# Nanobody variants against Mce2R

The target was the HTH-type transcriptional regulator Mce2R from Micromonosporaceae.

Target sequence: MPWATLPGMAFVPVTRASVSDLVFGQLRDAIVSGTYRTDDTLPGERELATTFQVNRHAVREALRRLQQLGLVRISQGGATRVLNWRVHAGLDLALSLVRSGDVLPVATLVRDMMDMRACIGVDAARLCARRADDAARRRIVRAVEEFADLAPDLTAMGEANIAVWRLILDGCGNTAYLLAFNSLVAGALAVAEVPPQRRATELLDVTGHRRLASAIADGRDVEAAEEARSLLTAALTAPTRKDSRA

Starting nanobody, numbered sequentially along its chain: QVQLQESGGGLVQAGGSLRLSCTTSGRTDNIRLDSWFRQAPGEEREFVGAITRSGRTEYYADSVKGRFTISRDNAKNTFYLQMNSLKTEDTAVYYCAAWVFNPDAKPRFKFYWGQGTQVTVSS

Backbone model:
């Protein structure tokens, strides 16, 4: 019961971060919320350092990180201009916001990431059924049986489920799907707005997982996609009562 | 405008613990970050730590990591600094502060400050 300890759900991790992370997070959120608008110029490094009561190195590091995410452009003269993040940012921004953002509902971002997980996972299962070699197919069947043996321990099943899907993504032969899935696990599942207890309908469907593994093992790609869809779109259960907020 | 009031300062022996509180009032809906700073005599004001309004992220200066913990109680509009394993170099006036967006101000993002509470760590 470590996941569902008491009303607080005390196992949701709090991110601990540097002072450079503080400056970065506040400016990121101001840009995403529209408080700083596209084409605005941010205050200069000295002004930001004074405002945040931090050294200029922490400010420079924060601005560099914003530029890496596609939120700003830093000119050679040091002026920092805000970009339209809807045009220039990628999935890394969503990961940053789920970990530490305060400006979009985290639940909405997590829902959107779970939709993307389903989209990728369904097609990865189809491709895995078509492309995996015999050794990969056997590893997937074995991993599903190991996962099934953990029922009804939702925490253990959650970890084993990630391992099953990583094998399917390896076998699907699409590197972009594999890398995107890794990001979605890091964003949606690792920062735990969707703990295993909320995924009980998905995780406890042991028969569905066995059908998926069988379809993959037999090269039945349409059936693999259908079984994956059923699993990955299963309704989340109501959250256990939780103190952490938002 | 946001008002902040610290409490809980005092004298403590090295190795001891102390808990500071900061109560916020006024227009608190635009607060983005609840923070603690400190200032020793003759020194510049130094960041100690901060917590986001969601409570999801805590920030700490390297000098206090592992010894100090920030927390908040939204129901009481209060946030805290738990200070453990105190050292004489932790002696300072401690300020709570809130990072606030105010669209009518220049600059639009500004810290609002409490009046400070003295913490003295004796050897």

All structures and binding effects described here were computed, and none was measured.

## 1. R32T

The first swap was R32T in CDR1, where the arginine only grazed target Q26. The predicted outcome for target engagement was a large improvement. The threonine hydrogen-bonded to Q26, probably because its short side chain held a hydroxyl within easy reach of the amide. This variant became the working design.

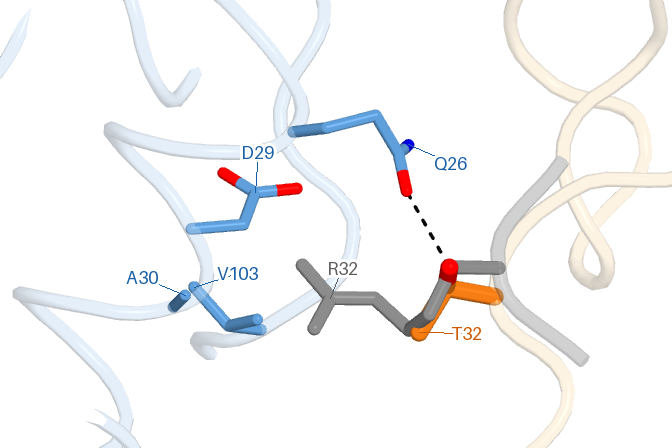
R32T near target Q26, D29 and A30, with the old side chain gray, the new one orange and target residues blue. Dashes in these pictures mark polar contacts in a single prediction; the discussion ignores those that don't recur across predictions.

## 2. R56Q and Y59L

In CDR2, R56 hydrogen-bonded to the backbone of target V98 and G101, while Y59 lay against target D21 and L22. As a result of R56Q and Y59L, much of the predicted affinity was lost. The complex could not be modelled reliably, so no new contacts were available to explain the loss.

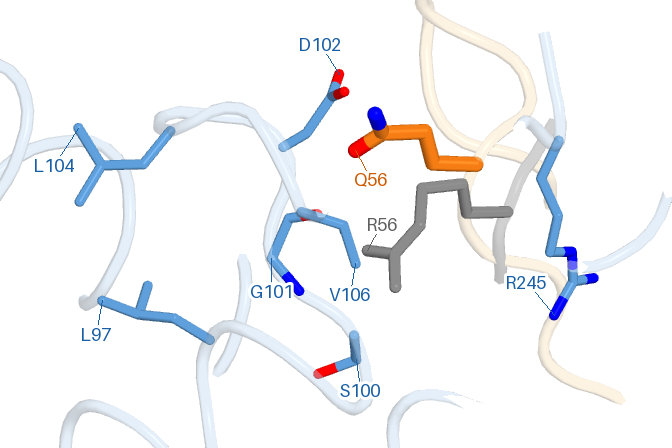
R56Q beside target S100, G101 and D102.

## 3. T52A and R108N

T52 in CDR2 brushed target D102. R108 in CDR3 engaged a target loop, hydrogen-bonding to the T35 backbone, touching Y36 and forming a salt bridge with D40, close to the like-charged R37. With T52A and R108N in place, the binder was predicted to underperform the working design. The asparagine still touched T35 and Y36 but made neither polar link, and binder S54 lost a backbone hydrogen bond to target D102. Either loss could have contributed.

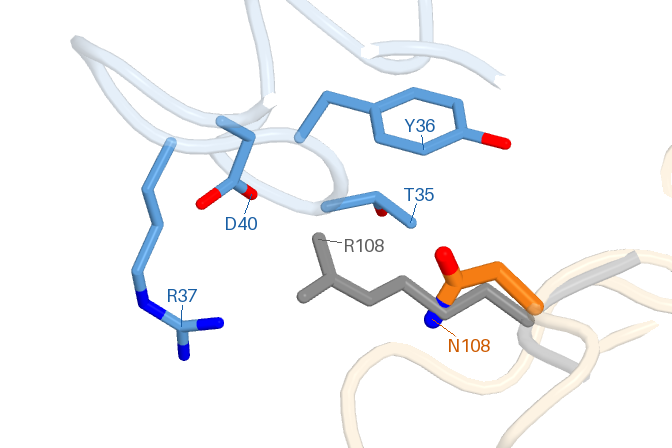
R108N facing target T35, Y36, R37 and D40.

## 4. R108K and F111N

This CDR3 step changed R108, on that same target loop, and F111, which rested against target F52 and Q53. For the R108K and F111N variant, predicted affinity rose relative to the working design. Lysine preserved the arginine's contacts, while N111 only skimmed target T51, so the contacts did not explain the gain. Both swaps were carried forward.

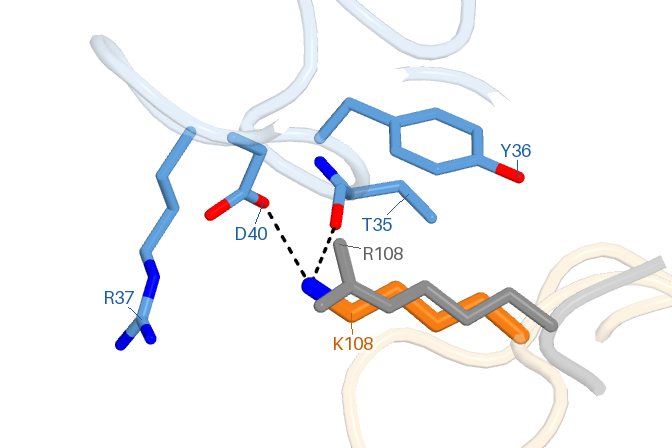
R108K alongside target T35, Y36, R37 and D40.

## 5. F101Y and N111H

F101 in CDR3 sat among target Q26, A30, T35, Y36 and F52, and N111 lightly touched target T51. The computed outcome of F101Y and N111H for binding was a large loss. H111 hydrogen-bonded to the T51 backbone and reached F52, but Y101 retained only T35. The added hydroxyl may have been a poor fit for this partly apolar patch, though its effect was not isolated.

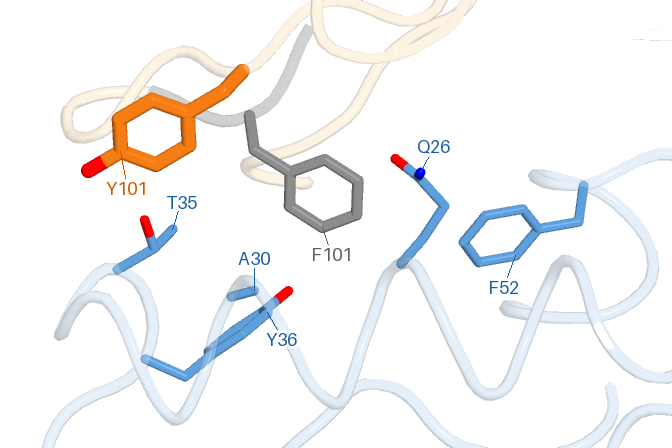
F101Y with target Q26, A30, T35, Y36 and F52.

## 6. T52F and Y59V

In CDR2, T52 made glancing contact with target Q26 and D102, and Y59 covered target A17, D21 and L22. T52F and Y59V together cost a great deal of predicted affinity. The phenylalanine met target L22, G25 and D102, and the valine touched A17, S18 and L22 but not D21. A bulky apolar ring beside an aspartate, a shortened side chain at 59, or both may have been responsible.

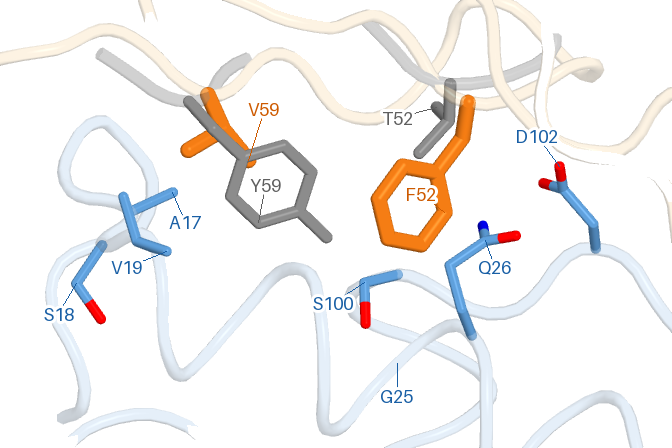
Y59V and T52F amid target A17, S18, G25 and D102.

## 7. T52H and W99Y

T52, still at the edge of target Q26 and D102, changed along with W99 in CDR3, which contacted target L22, Q26 and F52. With T52H and W99Y in place, the modelled binder fell far short of the working design. The histidine hydrogen-bonded to D102 and the tyrosine to the F52 backbone. These bonds apparently did not offset the tyrosine's missing contacts with L22 and Q26, or the backbone bond lost by binder S54.

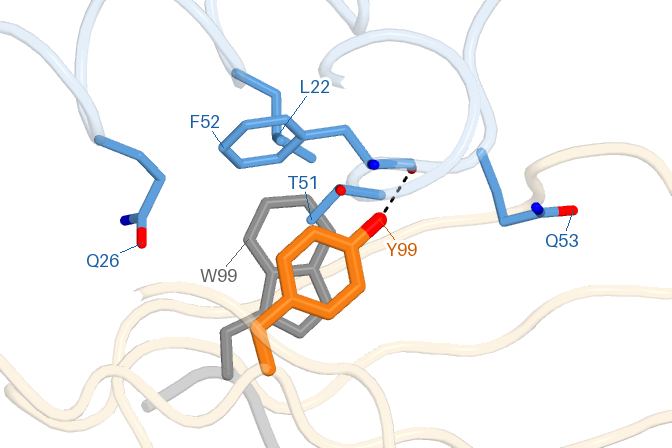
W99Y near target L22, Q26 and F52.

## 8. S54N and F101L

S54 in CDR2 hydrogen-bonded to target D102, and F101 occupied the patch around target A30. For the S54N and F101L variant, predicted affinity stayed about level, and neither swap was kept. N54 bonded to target D102 and the G101 backbone, while L101 touched only A30 and T35. Binder F109 gained target Q26 and L27, perhaps balancing the loss of the hydrogen bond and salt bridge made by binder K108.

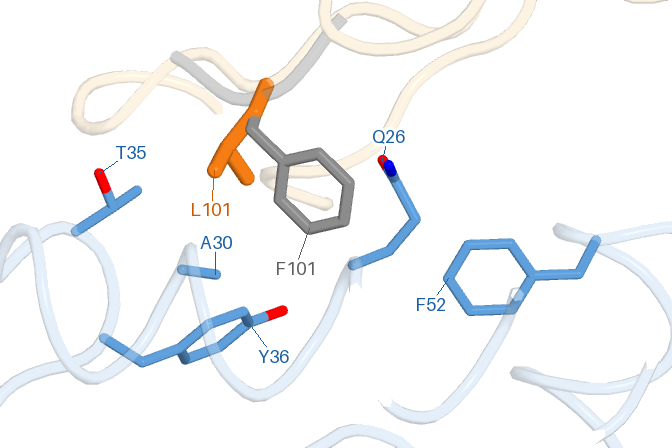
F101L among target Q26, A30, T35, Y36 and F52.

## 9. W99L and F101L

These CDR3 aromatics shared target Q26 and F52, with W99 also reaching L22 and F101 reaching A30, T35 and Y36. The predicted outcome of W99L and F101L for engagement was an improvement. L99 held Q26 and F52, L101 held A30 and T35, and binder F109 gained target Q26, L27 and A30. The smaller leucines plausibly let that ring settle against the target helix. Both joined the working design.

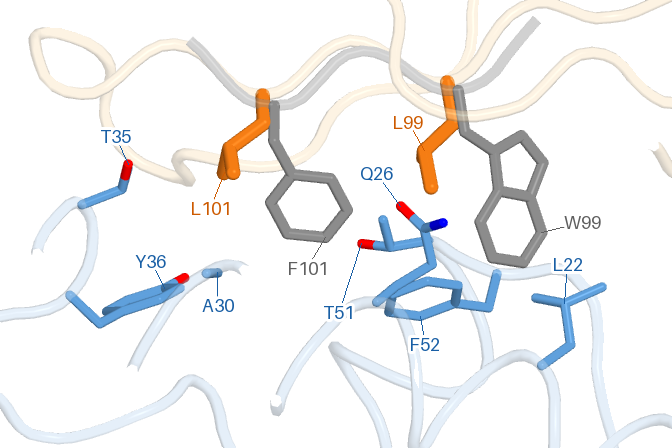
W99L and F101L with target Q26, A30, T35 and F52.

## 10. F109I

F109 in CDR3 now nestled among target Q26, L27, A30, Y36 and F52. As a result of F109I, predicted affinity was neither clearly gained nor lost. Isoleucine kept only F52, but binder S54 and K108 recovered hydrogen bonds to the target, which may have compensated. The working design retained phenylalanine.

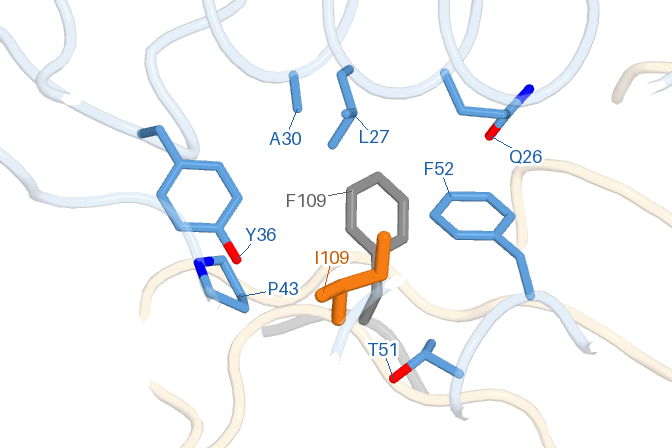
F109I surrounded by target Q26, L27, A30, Y36 and F52.

## 11. A50L and N111S

A50 in CDR2 scarcely reached target L22, and N111 by now hydrogen-bonded to the target T51 backbone. With A50L and N111S in place, the nanobody was expected to bind less well than the working design. Serine kept that bond. L50 pressed against L22, while framework F47 lost target V19 and L22 and binder Y59 lost target D21, suggesting that the leucine crowded its neighbours.

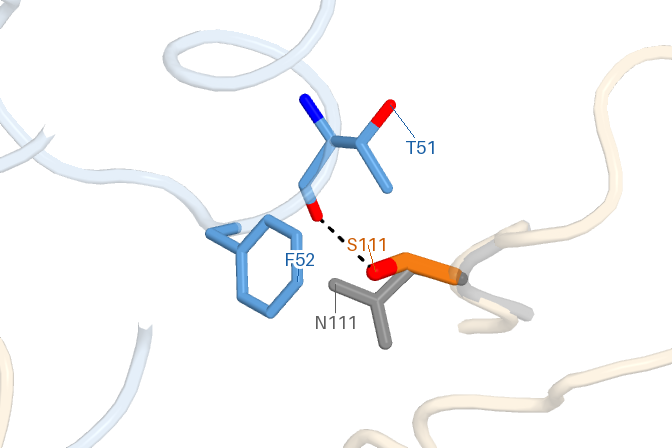
N111S beside target T51 and F52.

## 12. T57I and N102D

T57 in CDR2 grazed target S100, and N102 in CDR3 had no persistent partner on the target. For the T57I and N102D variant, computed affinity stayed roughly level. The isoleucine leaned on S100 and the new aspartate remained unengaged, so both positions seemed peripheral. Neither swap was retained.

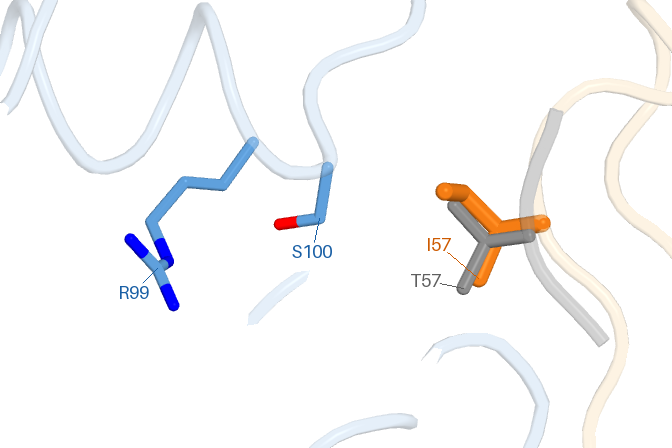
T57I next to target R99 and S100.

## 13. L99H and F109V

In CDR3, L99 and F109 both touched target Q26 and F52, and F109 extended to L27, A30 and Y36. The outcome of L99H and F109V for predicted binding was a large loss. H99 kept only F52, and V109 touched target Y36 and T51. Both had let go of the helix bearing Q26, probably because a more polar residue and a smaller one together left the apolar cluster poorly filled.

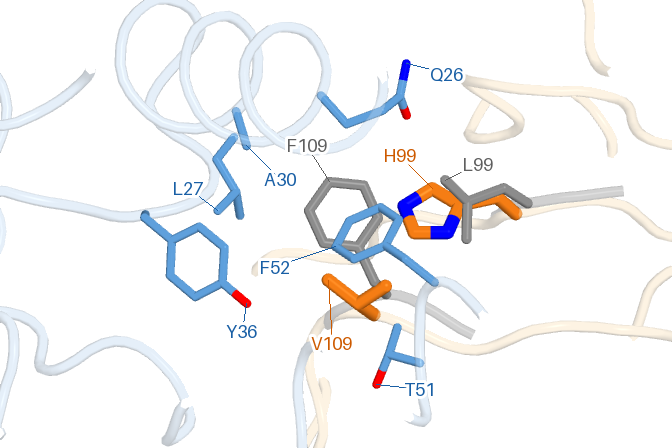
F109V and L99H near target Q26, Y36, T51 and F52.

## 14. Y59V and L101Y

Binder Y59 lay over target D21 and L22, and binder L101 over target A30 and T35. As a result of Y59V and L101Y, modelled affinity was lost. The valine kept L22 but traded D21 for target A17, S18 and V19. Y101 kept only T35, and binder F109 lost target L27. Each swap had appeared in an earlier losing pair, so either could have been at fault.

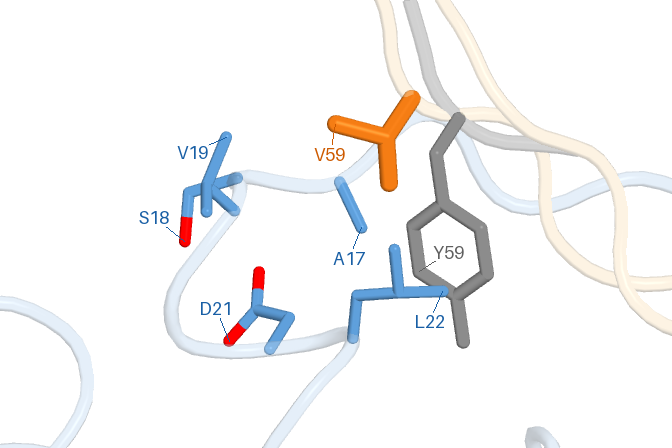
Y59V with target A17, S18, V19, D21 and L22.

## 15. Y59R

This step changed only Y59, the CDR2 contact with target D21 and L22. With Y59R in place, the binder appeared to match the working design in predicted affinity. Arginine formed a salt bridge with D21 and still touched L22. The cost of desolvating the charges may have cancelled their attraction, and tyrosine was kept.

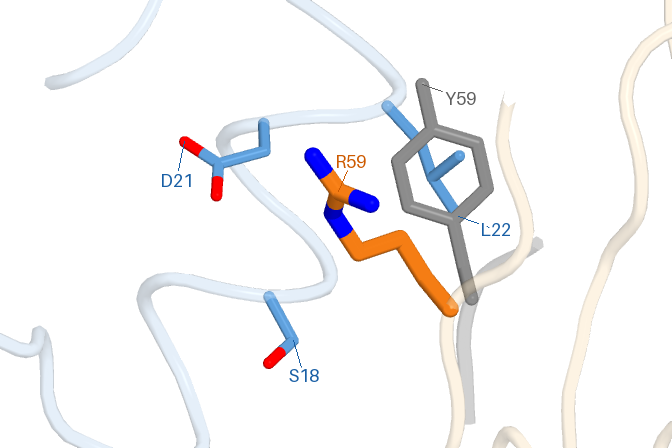
Y59R facing target S18, D21 and L22.

## 16. Y59K

The same tyrosine, against target D21 and L22, was swapped for lysine. For the Y59K variant, predicted affinity stayed about level with the working design, which went unchanged. Lysine also paired with D21 and lay along L22, suggesting that a long basic side chain could substitute for the ring.

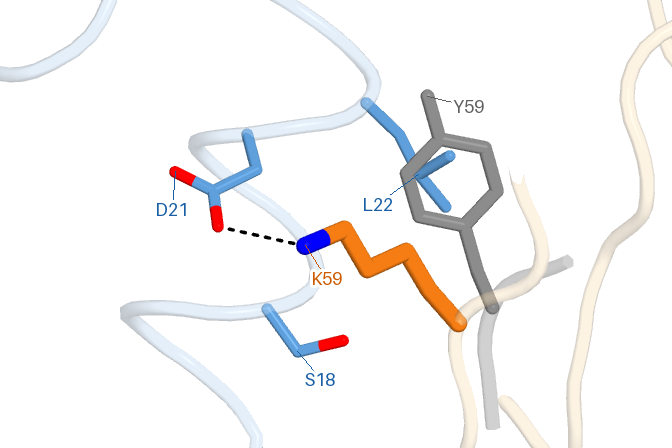
Y59K beside target S18, D21 and L22.

## What the predictions favored

The best design came from step 9 and carried R32T, W99L, F101L, R108K and F111N. It was predicted to bind far better than the start, with a confidently modelled interface.

Final sequence: QVQLQESGGGLVQAGGSLRLSCTTSGRTDNITLDSWFRQAPGEEREFVGAITRSGRTEYYADSVKGRFTISRDNAKNTFYLQMNSLKTEDTAVYYCAALVLNPDAKPKFKNYWGQGTQVTVSS

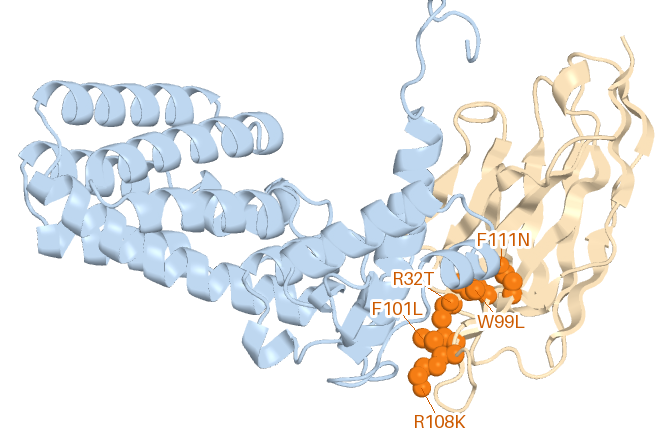
The final complex, with the target pale blue, the binder pale orange and side chains that differ from the start as orange spheres.

The predictions favored a short hydrogen-bonding residue at binder position 32, facing target Q26. Threonine there gave the only gain traceable to a single swap. In CDR3 they favored an apolar cluster of L99, L101 and F109 over target Q26, L27, A30, Y36 and F52, with isoleucine tolerated at 109. Beside it sat a basic residue at 108 and a small polar one at 111, adopted together.

In CDR2, position 59 did best with a side chain spanning target D21 and L22, whether tyrosine, arginine or lysine. Binder S54 and R56 supplied hydrogen bonds around target G101 and D102, while binder L33 and F47 covered target L22, and framework F37 and W113 met target Q53.

The disfavored swaps all came in pairs, so individual blame remained uncertain. With that caveat, the predictions argued against added bulk at 50 or 52, polar aromatics at 99 or 101, shorter apolar residues at 59, and neutral amides in place of the basic residues at 56 and 108.